# Changes to an antibody Fv against a Caldilineaceae monooxygenase

A tryptophan in a proline-rich loop is the most distinctive residue of this site on the antibiotic biosynthesis monooxygenase from Caldilineaceae bacterium. Beside it lies a helical surface that mixes small nonpolar side chains with charged ones.

Target: MAYFATFQGTAAEEHIDTVHEAVRILEQESQGQPGLIRYEFYQSAENPAIFLLFTIWESAADLRAHVASDAHERHVASLPQGAWAIPPVKTDWLRLD

Starting Fv: VH: QVQLQESGPGLVKPSETLSLTCTVSGGSGSSLFWSWIRQPPGKGLEWIGYISYTGNPDYNPSLKSRVTISVDTSKKQFSLKLSSVTAADTAVYYCARPKAIFYFLAAAIWGQGTMVTVSS VL: QSALTQPASVSGSPGQSITISCTGTSSDDYILKSVSWYQQHPGKAPKFMIYDFDFRPSGVSNRFSGSKSGNTASLTISGLQAEDEADYYCSSLASPYVVAFGGGTKLTVL

The two are predicted to dock like this:
């Protein structure tokens, strides 16, 4: 059964554009990761500092491998100190029948 | 295989600045993070801080006012400066190359360590 | 005070299994989101043994395994051998961007 997870973070106000660019690159570089079904970033229409990543994976193990991948490491390394005012928090989801 | 080697003076006088260099060798790719950890004799490990390849550091809040970590990518070196040292700063100092798991930078590859004694 | 609590010592006999615990001292969202384990022999640098609770780096014996339950991560060593006698440390985030180590556990093989 597919594994559904979201990540939501709030960029520091002075870093909104930096975080926006960083997550665009992460989305592009994450394509082709083993077990990836869907990987899409969104910016809140109400508060531009809030970013949401929506992901679907073949398994939870595939997401665990992704957060330890070279692509994800490059993403973390690209960010300045304090880029996230609230660092991304994972939420797991069950699809409603 | 990436290898790390610490170097610098083994003896530092109180109130002076402790200065160490980590030299990186081996490996075919650029490492993205570098960190310093220390261990007082007979005691546990204490994370000092890290720096990314873009020069963005983060430091242990207990040391932040006295610590600077910097990187020189052309020399494949990164450094630690710790100012205003006291006897409490006597420790083995390790440099490390972390592995990032999400936002946790776990020290994966370690240097041999170098003992620094603070004594008059 | 460390954000991560480990027992000061554990002991076991050759061939037995032993477990070393690492318990978060706070309910903060960041503590125990990912845990790594290190083995340190006297006079040596720590060795990276386990990451992200239960992954083994290449070259680490499958006698070493990790797990988590609630606010506690565990390192289990099966088939205990004399060379396993060492200090063991857990590590995790203490807060955003801040790394912490547990106080360490001395394993004695009797």
């Amino acid at each position: 059964m597919a594994y559904f997870a979201t990540f939501q973070g709030t960029a520091a106000e002075e870093h909104i554009d930096t975080v926006h660019e960083a997550v665009r690159i992460l989305e592009q570089e994450s394509q082709g990761q083993p077990g990836l079904i869907r990987y899409e970033f969104y910016q809140s229409a109400e508060n531009p500092a809030i970013f949401l990543l929506f992901t679907i994976w073949e398994s939870a193990a595939d997401l665990r491998a992704h957060v330890a991948s070279d692509a994800h490491e490059r993403h973390v390394a690209s960010l300045p100190q304090g880029a996230w005012a609230i660092p991304p928090v994972k939420t797991d989801w069950l699809r409603l029948d | 295989q990436v290898q790390l080697q610490e170097s610098g003076p083994g003896l530092v006088k109180p109130s002076e600045t402790l200065s160490l260099t980590c030299t990186v060798s081996g490996g075919s790719g650029s490492s993205l993070f570098w960190s310093w950890i220390r261990q007082p004799p007979g005691k546990g490990l204490e994370w000092i801080g890290y720096i990314s390849y873009t020069g963005n550091p983060d430091y242990n809040p207990s040391l932040k006012s006295r610590v600077t970590i910097s990187v020189d990518t052309s020399k494949k070196q990164f450094s630690l400066k710790l100012s205003s040292v006291t006897a409490a700063d006597t420790a083995v100092y390790y440099c490390a190359r972390p592995k990032a798991i999400f936002y946790f930078l776990a020290a994966a590859i370690w240097g041999q360590g170098t003992m620094v004694t603070v004594s008059s | 005070q460390s954000a991560l609590t480990q027992p000061a010592s554990v002991s076991g006999s050759p061939g037995q299994s032993i477990t070393i615990s690492c318990t978060g001292t706070s309910s903060d969202d960041y503590i125990l989101k990912s845990v790594s384990w290190y083995q340190q022999h006297p006079g040596k640098a720590p060795k990276f043994m386990i990451y992200d609770f239960d992954f083994r780096p290449s070259g680490v014996s499958n006698r070493f395994s990790g797990s988590k339950s609630g606010n506690t991560a565990s390192l289990t060593i099966s088939g205990l051998q004399a060379e396993d006698e060492a200090d063991y440390y857990c590590s995790s985030l203490a807060s955003p961007y801040v790394v912490a180590f547990g106080g360490g556990t001395k394993l004695t093989v009797l």

Every structure and every change in binding described here was computed, not measured. Numbering is sequential along each chain; antibody residues are marked VH or VL, and unmarked residues belong to the target.

1. VH N56Y + VL F55L had a favorable predicted effect on binding, and both changes were kept. In CDR-H2, the asparagine had hydrogen-bonded to the Leu79 backbone and touched Pro80; the tyrosine gave up that bond and lay across Ser78, Leu79 and Pro80. VL Leu55 rested against Arg64, as the phenylalanine had. Broader packing was a plausible cause, though this variant could not separate the changes.

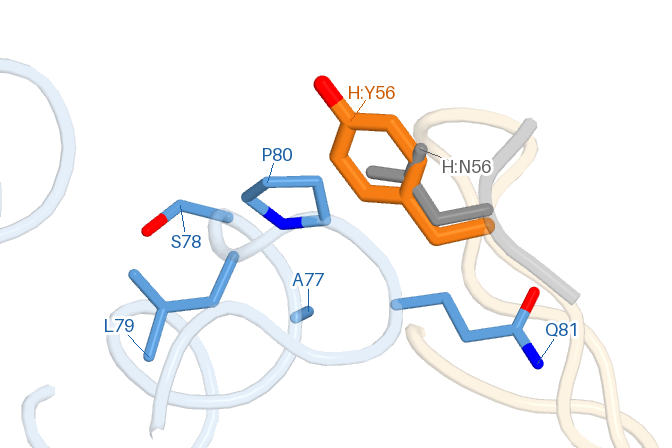
VH N56Y beside Ala77 through Gln81, with the old side chain gray, the new one orange and target residues blue. Dashes in these pictures mark polar contacts in a single prediction; the text counts only contacts that most of the models share.

2. The VH T54L + VH K99R variant seemed, as modelled, to bind about as strongly as the best design so far, and was not kept. The leucine lost threonine's hydrogen bond to the Ala77 backbone and only grazed Ala77 and Ser78. The arginine, like the lysine, stayed peripheral near Ala68. A new backbone bond from VH Ala100 to Glu73 may have offset the loss.

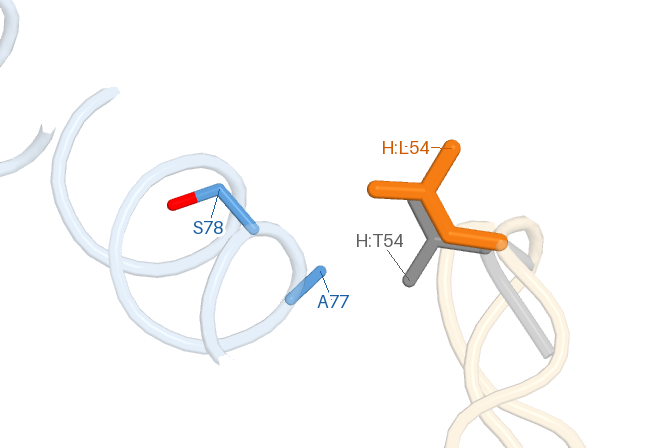
VH T54L beside Ala77 and Ser78.

3. VH F102Y + VL Y30V was predicted to weaken binding. The CDR-H3 ring stayed against Phe7, Val67 and His72, but exchanged packing on Pro88 for a hydrogen bond to its backbone. The short VL Val30 lost the tyrosine's contact with Pro87. Either loss of proline packing could have been responsible.

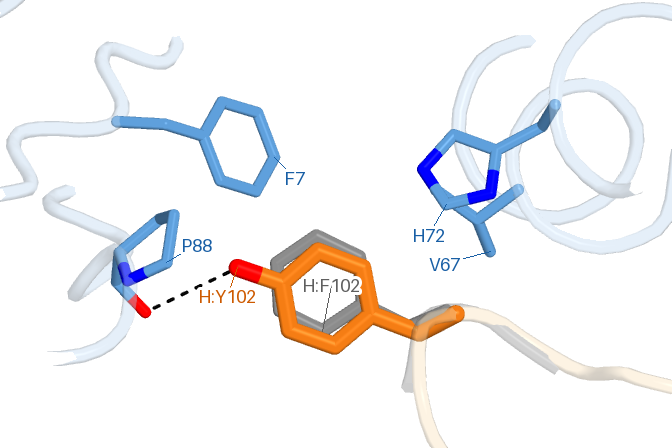
VH F102Y among Phe7, Val67, His72 and Pro88.

4. For VH T54L + VL P96I, the computed effect was favorable, and both were carried forward. VH Leu54 again gave up the bond to Ala77, while the isoleucine in CDR-L3 took over proline's contact with Pro87. Since VH T54L had already appeared in a neutral pair, the larger hydrophobic VL Ile96 was the likelier contributor, although this was not isolated.

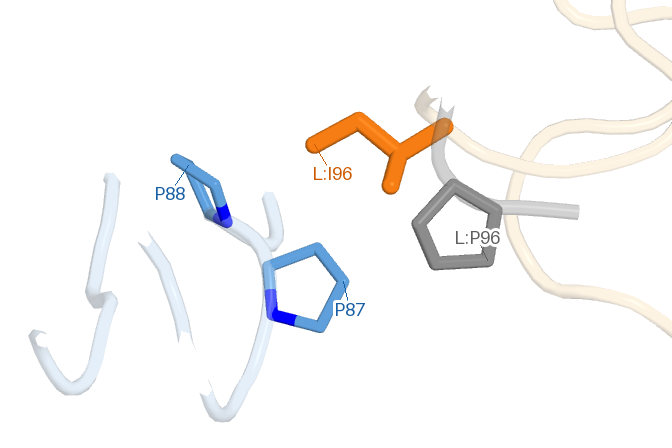
VL P96I beside Pro87 and Pro88.

5. The VH D58N + VH K99R variant was expected to bind less strongly than the best design so far. The asparagine kept aspartate's contact with Gln81, and the arginine brushed Glu73 instead of Ala68. VH Phe102 lost its packing against His72 and VH Tyr103 against Trp84, although VL Tyr97 reached that tryptophan. A less snug CDR-H3 may have been the cost.

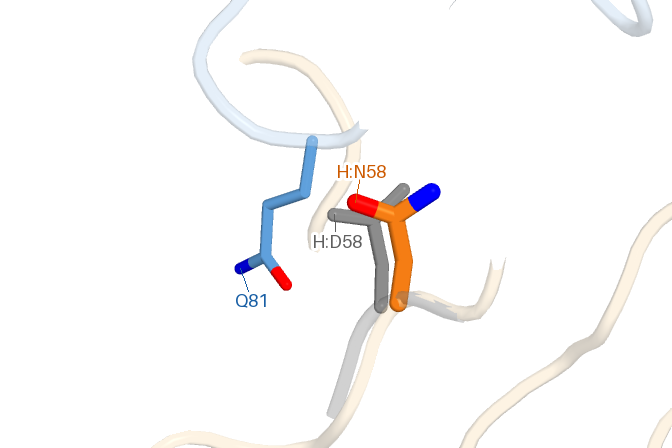
VH D58N beside Gln81.

6. VH Y56F + VH K99R weakened predicted binding. The phenylalanine covered Ser78, Leu79 and Pro80 just as the tyrosine had, while the arginine lost lysine's faint touch on Ala68. The contacts did not explain the decline, which could have come from the missing hydroxyl or from the arginine.

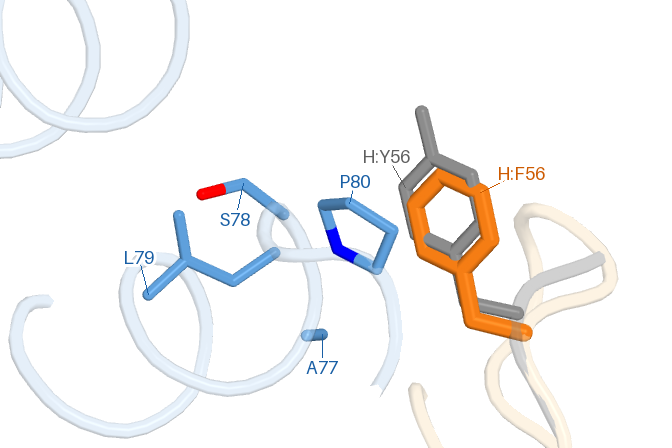
VH Y56F beside Ala77 through Pro80.

7. VL L93I was computed to be favorable for binding and was kept. Neither isomer made a lasting contact with the target, and the only difference elsewhere was that VH Phe102 lost contact with His72. The beta-branched side chain may have helped shape CDR-L3, but the interface itself offered no explanation.

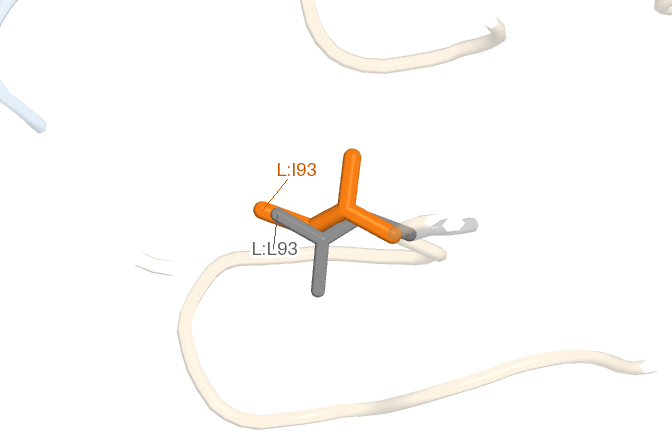
VL L93I, with no target residue near enough to draw.

8. The VL I96R variant appeared in the prediction to bind less strongly than the best design so far. The isoleucine had by now settled against both Trp84 and Pro87. Arginine kept Pro87 and hydrogen-bonded to the Ala85 backbone, but left Trp84, and neighboring VL Tyr97 lost both its bond and its packing at Val76. This nonpolar patch apparently suited a branched hydrocarbon better than a long, charged side chain.

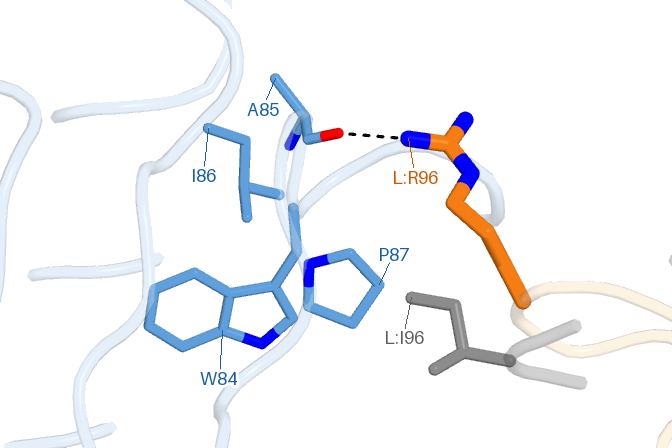
VL I96R beside Trp84 through Pro87, with the old binder laid onto the new pose.

9. VH Y56H + VH Y103K greatly weakened predicted binding, and the Fv could no longer be placed reliably. VH Tyr56 had covered Ser78 through Pro80, while VH Tyr103 had hydrogen-bonded to His75 and Trp84 and nestled against Val76, Trp84 and Pro88. Lysine would be a poor substitute for that ring and hydroxyl, though the histidine may have shared the blame.

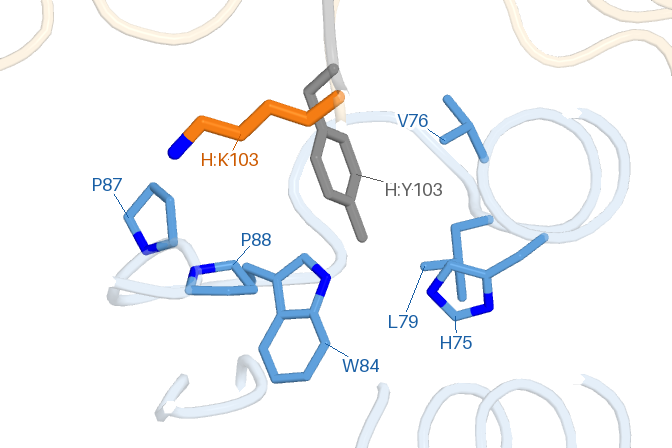
VH Y103K with His75, Val76, Trp84 and Pro88.

10. For VH F33M, the predicted effect was neutral, and the phenylalanine stayed. Methionine lay against the same helical residues, Glu73, Val76 and Ala77, and VH Ser52 gained a hydrogen bond to the Ala77 backbone. Hydrophobic bulk seemed sufficient at this CDR-H1 position, with or without a ring.

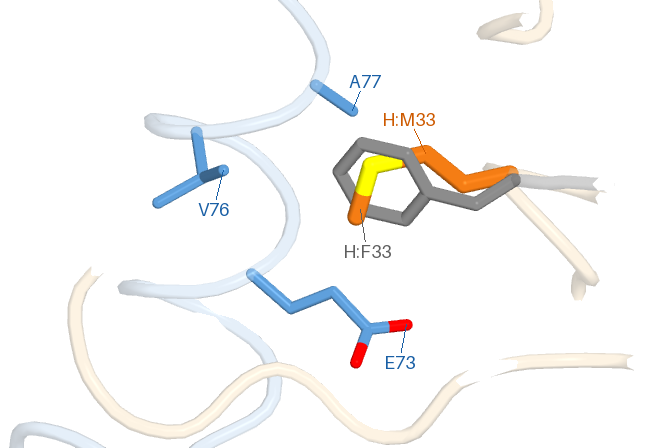
VH F33M beside Glu73, Val76 and Ala77.

11. The VL Y30F + VL Y97W variant was modelled as binding less strongly than the best design so far. VL Phe30 preserved the contact with Pro87. The tryptophan still leaned on Val76 but lacked the tyrosine's hydrogen bond to its backbone. That missing bond was the most visible suspect, although both positions lost a hydroxyl.

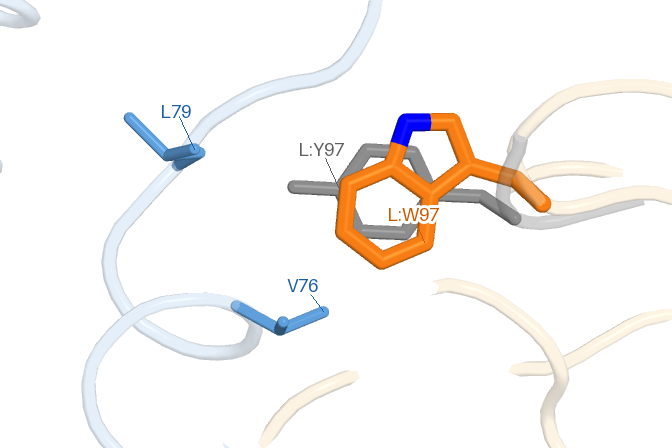
VL Y97W beside Val76 and Leu79.

12. VH L32F + VL L55E was predicted to weaken binding sharply. The phenylalanine added Asp70 to leucine's contacts with Glu73, Arg74 and Ala77, and the glutamate added a salt bridge to Arg64. However, VL Ile96 left Trp84 and VL Tyr97 lost its bond to Val76. Extra bulk may have shifted the Fv, or another acid may have been costly beside VL Asp52 and VL Asp54, which already paired with Arg64.

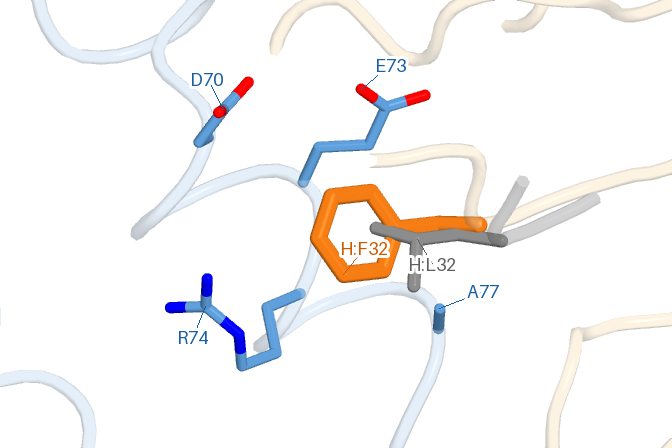
VH L32F beside Asp70, Glu73, Arg74 and Ala77.

13. VH S52A + VL Y97H had an unfavorable computed effect. The alanine sat more firmly against Ala77 than the serine had, but the histidine gave up tyrosine's bond and packing at Val76 and touched Gln81 instead. CDR-H3 regained His72 while losing hydrogen bonds to Glu73 and His75 and contact with Pro88, suggesting that the disturbance spread between loops.

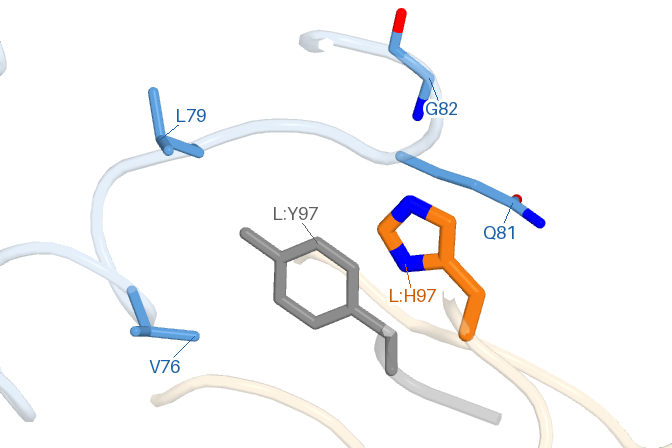
VL Y97H with Val76, Leu79, Gln81 and Gly82.

14. The VH L32I + VH F102L variant seemed, by computation, to bind less strongly than the best design so far. The isoleucine kept the same helical contacts. VH Leu102 retained Phe7 and Val67, including the backbone hydrogen bond, but fell short of Pro88, and VH Tyr103 lost its bond to His75. The phenyl ring probably filled this space better.

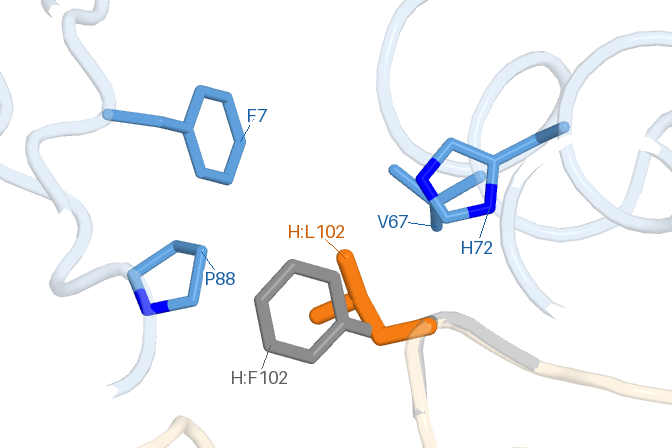
VH F102L among Phe7, Val67, His72 and Pro88.

15. VH L54Y + VH D58K severely weakened predicted binding and left no trustworthy model of the complex. The leucine had rested on Ser78 and the aspartate on Gln81. A bulky ring or a reversed charge could each have upset CDR-H2, but there were no reliable new contacts to distinguish them.

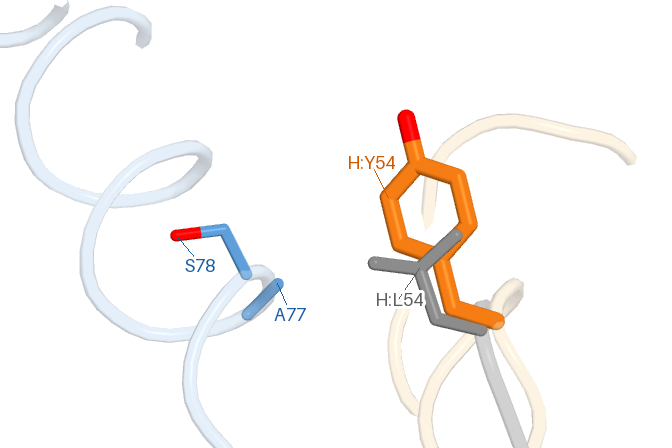
VH L54Y beside Ala77 and Ser78, with the variant laid onto the earlier design's pose.

16. For VL Y30S + VL D54L, the predicted effect was strongly unfavorable. The serine lost tyrosine's contact with Pro87, and the leucine could not replace aspartate's salt bridge to Arg64. VL Asp52 also lost its backbone hydrogen bond to that arginine. Loosening two separate VL footholds together probably accounted for the large drop.

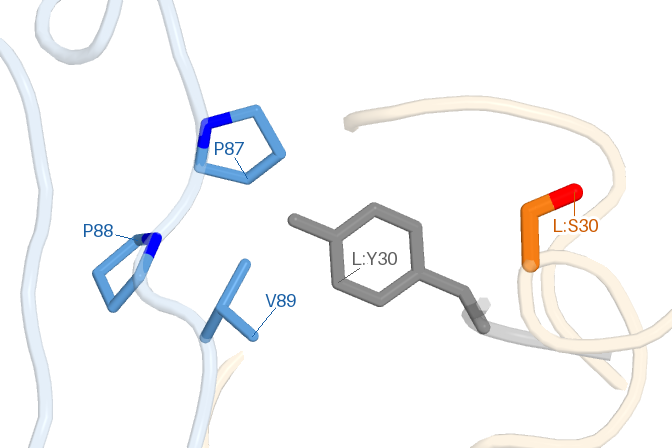
VL Y30S beside Pro87, Pro88 and Val89.

17. The VH Y56N variant was predicted to bind less strongly than the best design so far. The restored asparagine only skimmed the stretch from Ser78 to Pro80 that the ring had covered, and CDR-H3 lost its bond to Glu73 and the contact between VH Phe102 and Pro88. This single reversion supported a benefit from the tyrosine itself, probably through its broad, flat surface.

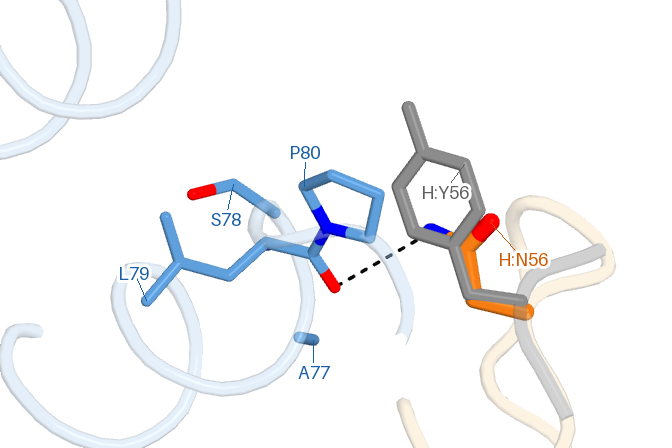
VH Y56N beside Ala77 through Pro80.

18. VH A100L + VH Y103R greatly weakened computed binding, and the modelled complex became unreliable. The alanine had fitted against Glu73 and bonded to it through its backbone, where leucine may have been too large. Arginine was unlikely to reproduce tyrosine's fit among His75, Val76, Trp84 and Pro88. Both variants with a positive charge at VH 103 thus fared badly, though each carried a second change.

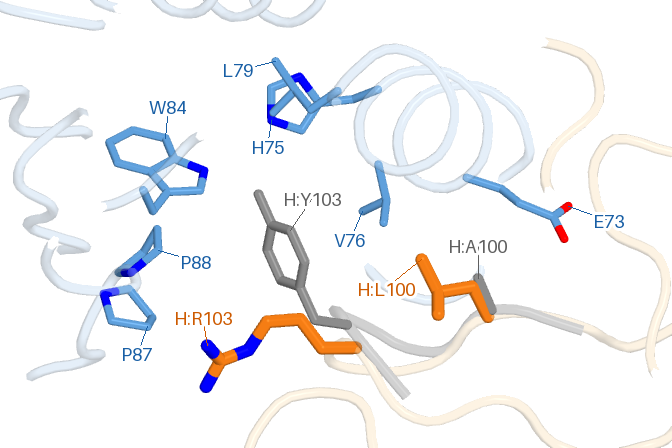
VH A100L + VH Y103R with Glu73, His75, Val76, Trp84 and Pro88.

The best design overall was variant 7, carrying VH T54L + VH N56Y + VL F55L + VL L93I + VL P96I. It was predicted to bind far better than the starting Fv, with a confidently modelled interface.

Final Fv: VH: QVQLQESGPGLVKPSETLSLTCTVSGGSGSSLFWSWIRQPPGKGLEWIGYISYLGYPDYNPSLKSRVTISVDTSKKQFSLKLSSVTAADTAVYYCARPKAIFYFLAAAIWGQGTMVTVSS VL: QSALTQPASVSGSPGQSITISCTGTSSDDYILKSVSWYQQHPGKAPKFMIYDFDLRPSGVSNRFSGSKSGNTASLTISGLQAEDEADYYCSSIASIYVVAFGGGTKLTVL

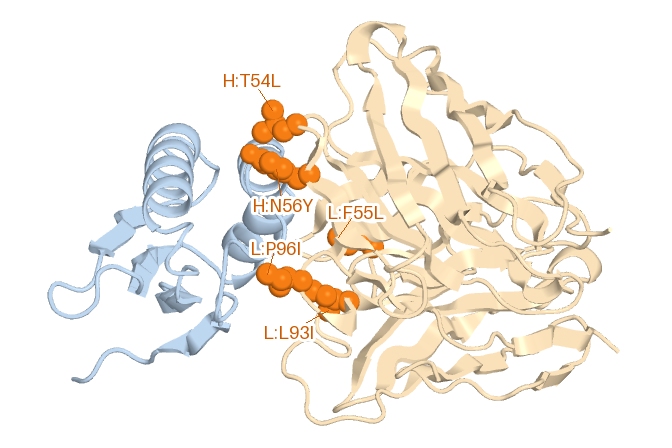
The final complex, with the target pale blue, the binder pale orange and side chains that differ from the start as orange spheres.

The predictions favored aromatic and aliphatic packing around Trp84 and the nearby prolines. Single changes gave the clearest evidence: tyrosine over asparagine at VH 56, spanning Ser78 to Pro80; isoleucine over arginine at VL 96, against Trp84 and Pro87; and isoleucine over leucine at VL 93, outside the contact surface. VH 33 accepted either phenylalanine or methionine.

Paired changes suggested, less directly, keeping VH Phe102 between Phe7, Val67 and Pro88, VH Tyr103 bonded to His75 and Trp84, VL Tyr97 bonded to Val76, a ring at VL 30 against Pro87, and VL Asp54 paired with Arg64. The predictions disfavored positive charges near Trp84 and smaller replacements for these rings, as well as pairs combining extra bulk at VH 32 or VH 54 with an altered charge. An added hydrogen bond or salt bridge was no assurance of better predicted binding when existing packing was lost.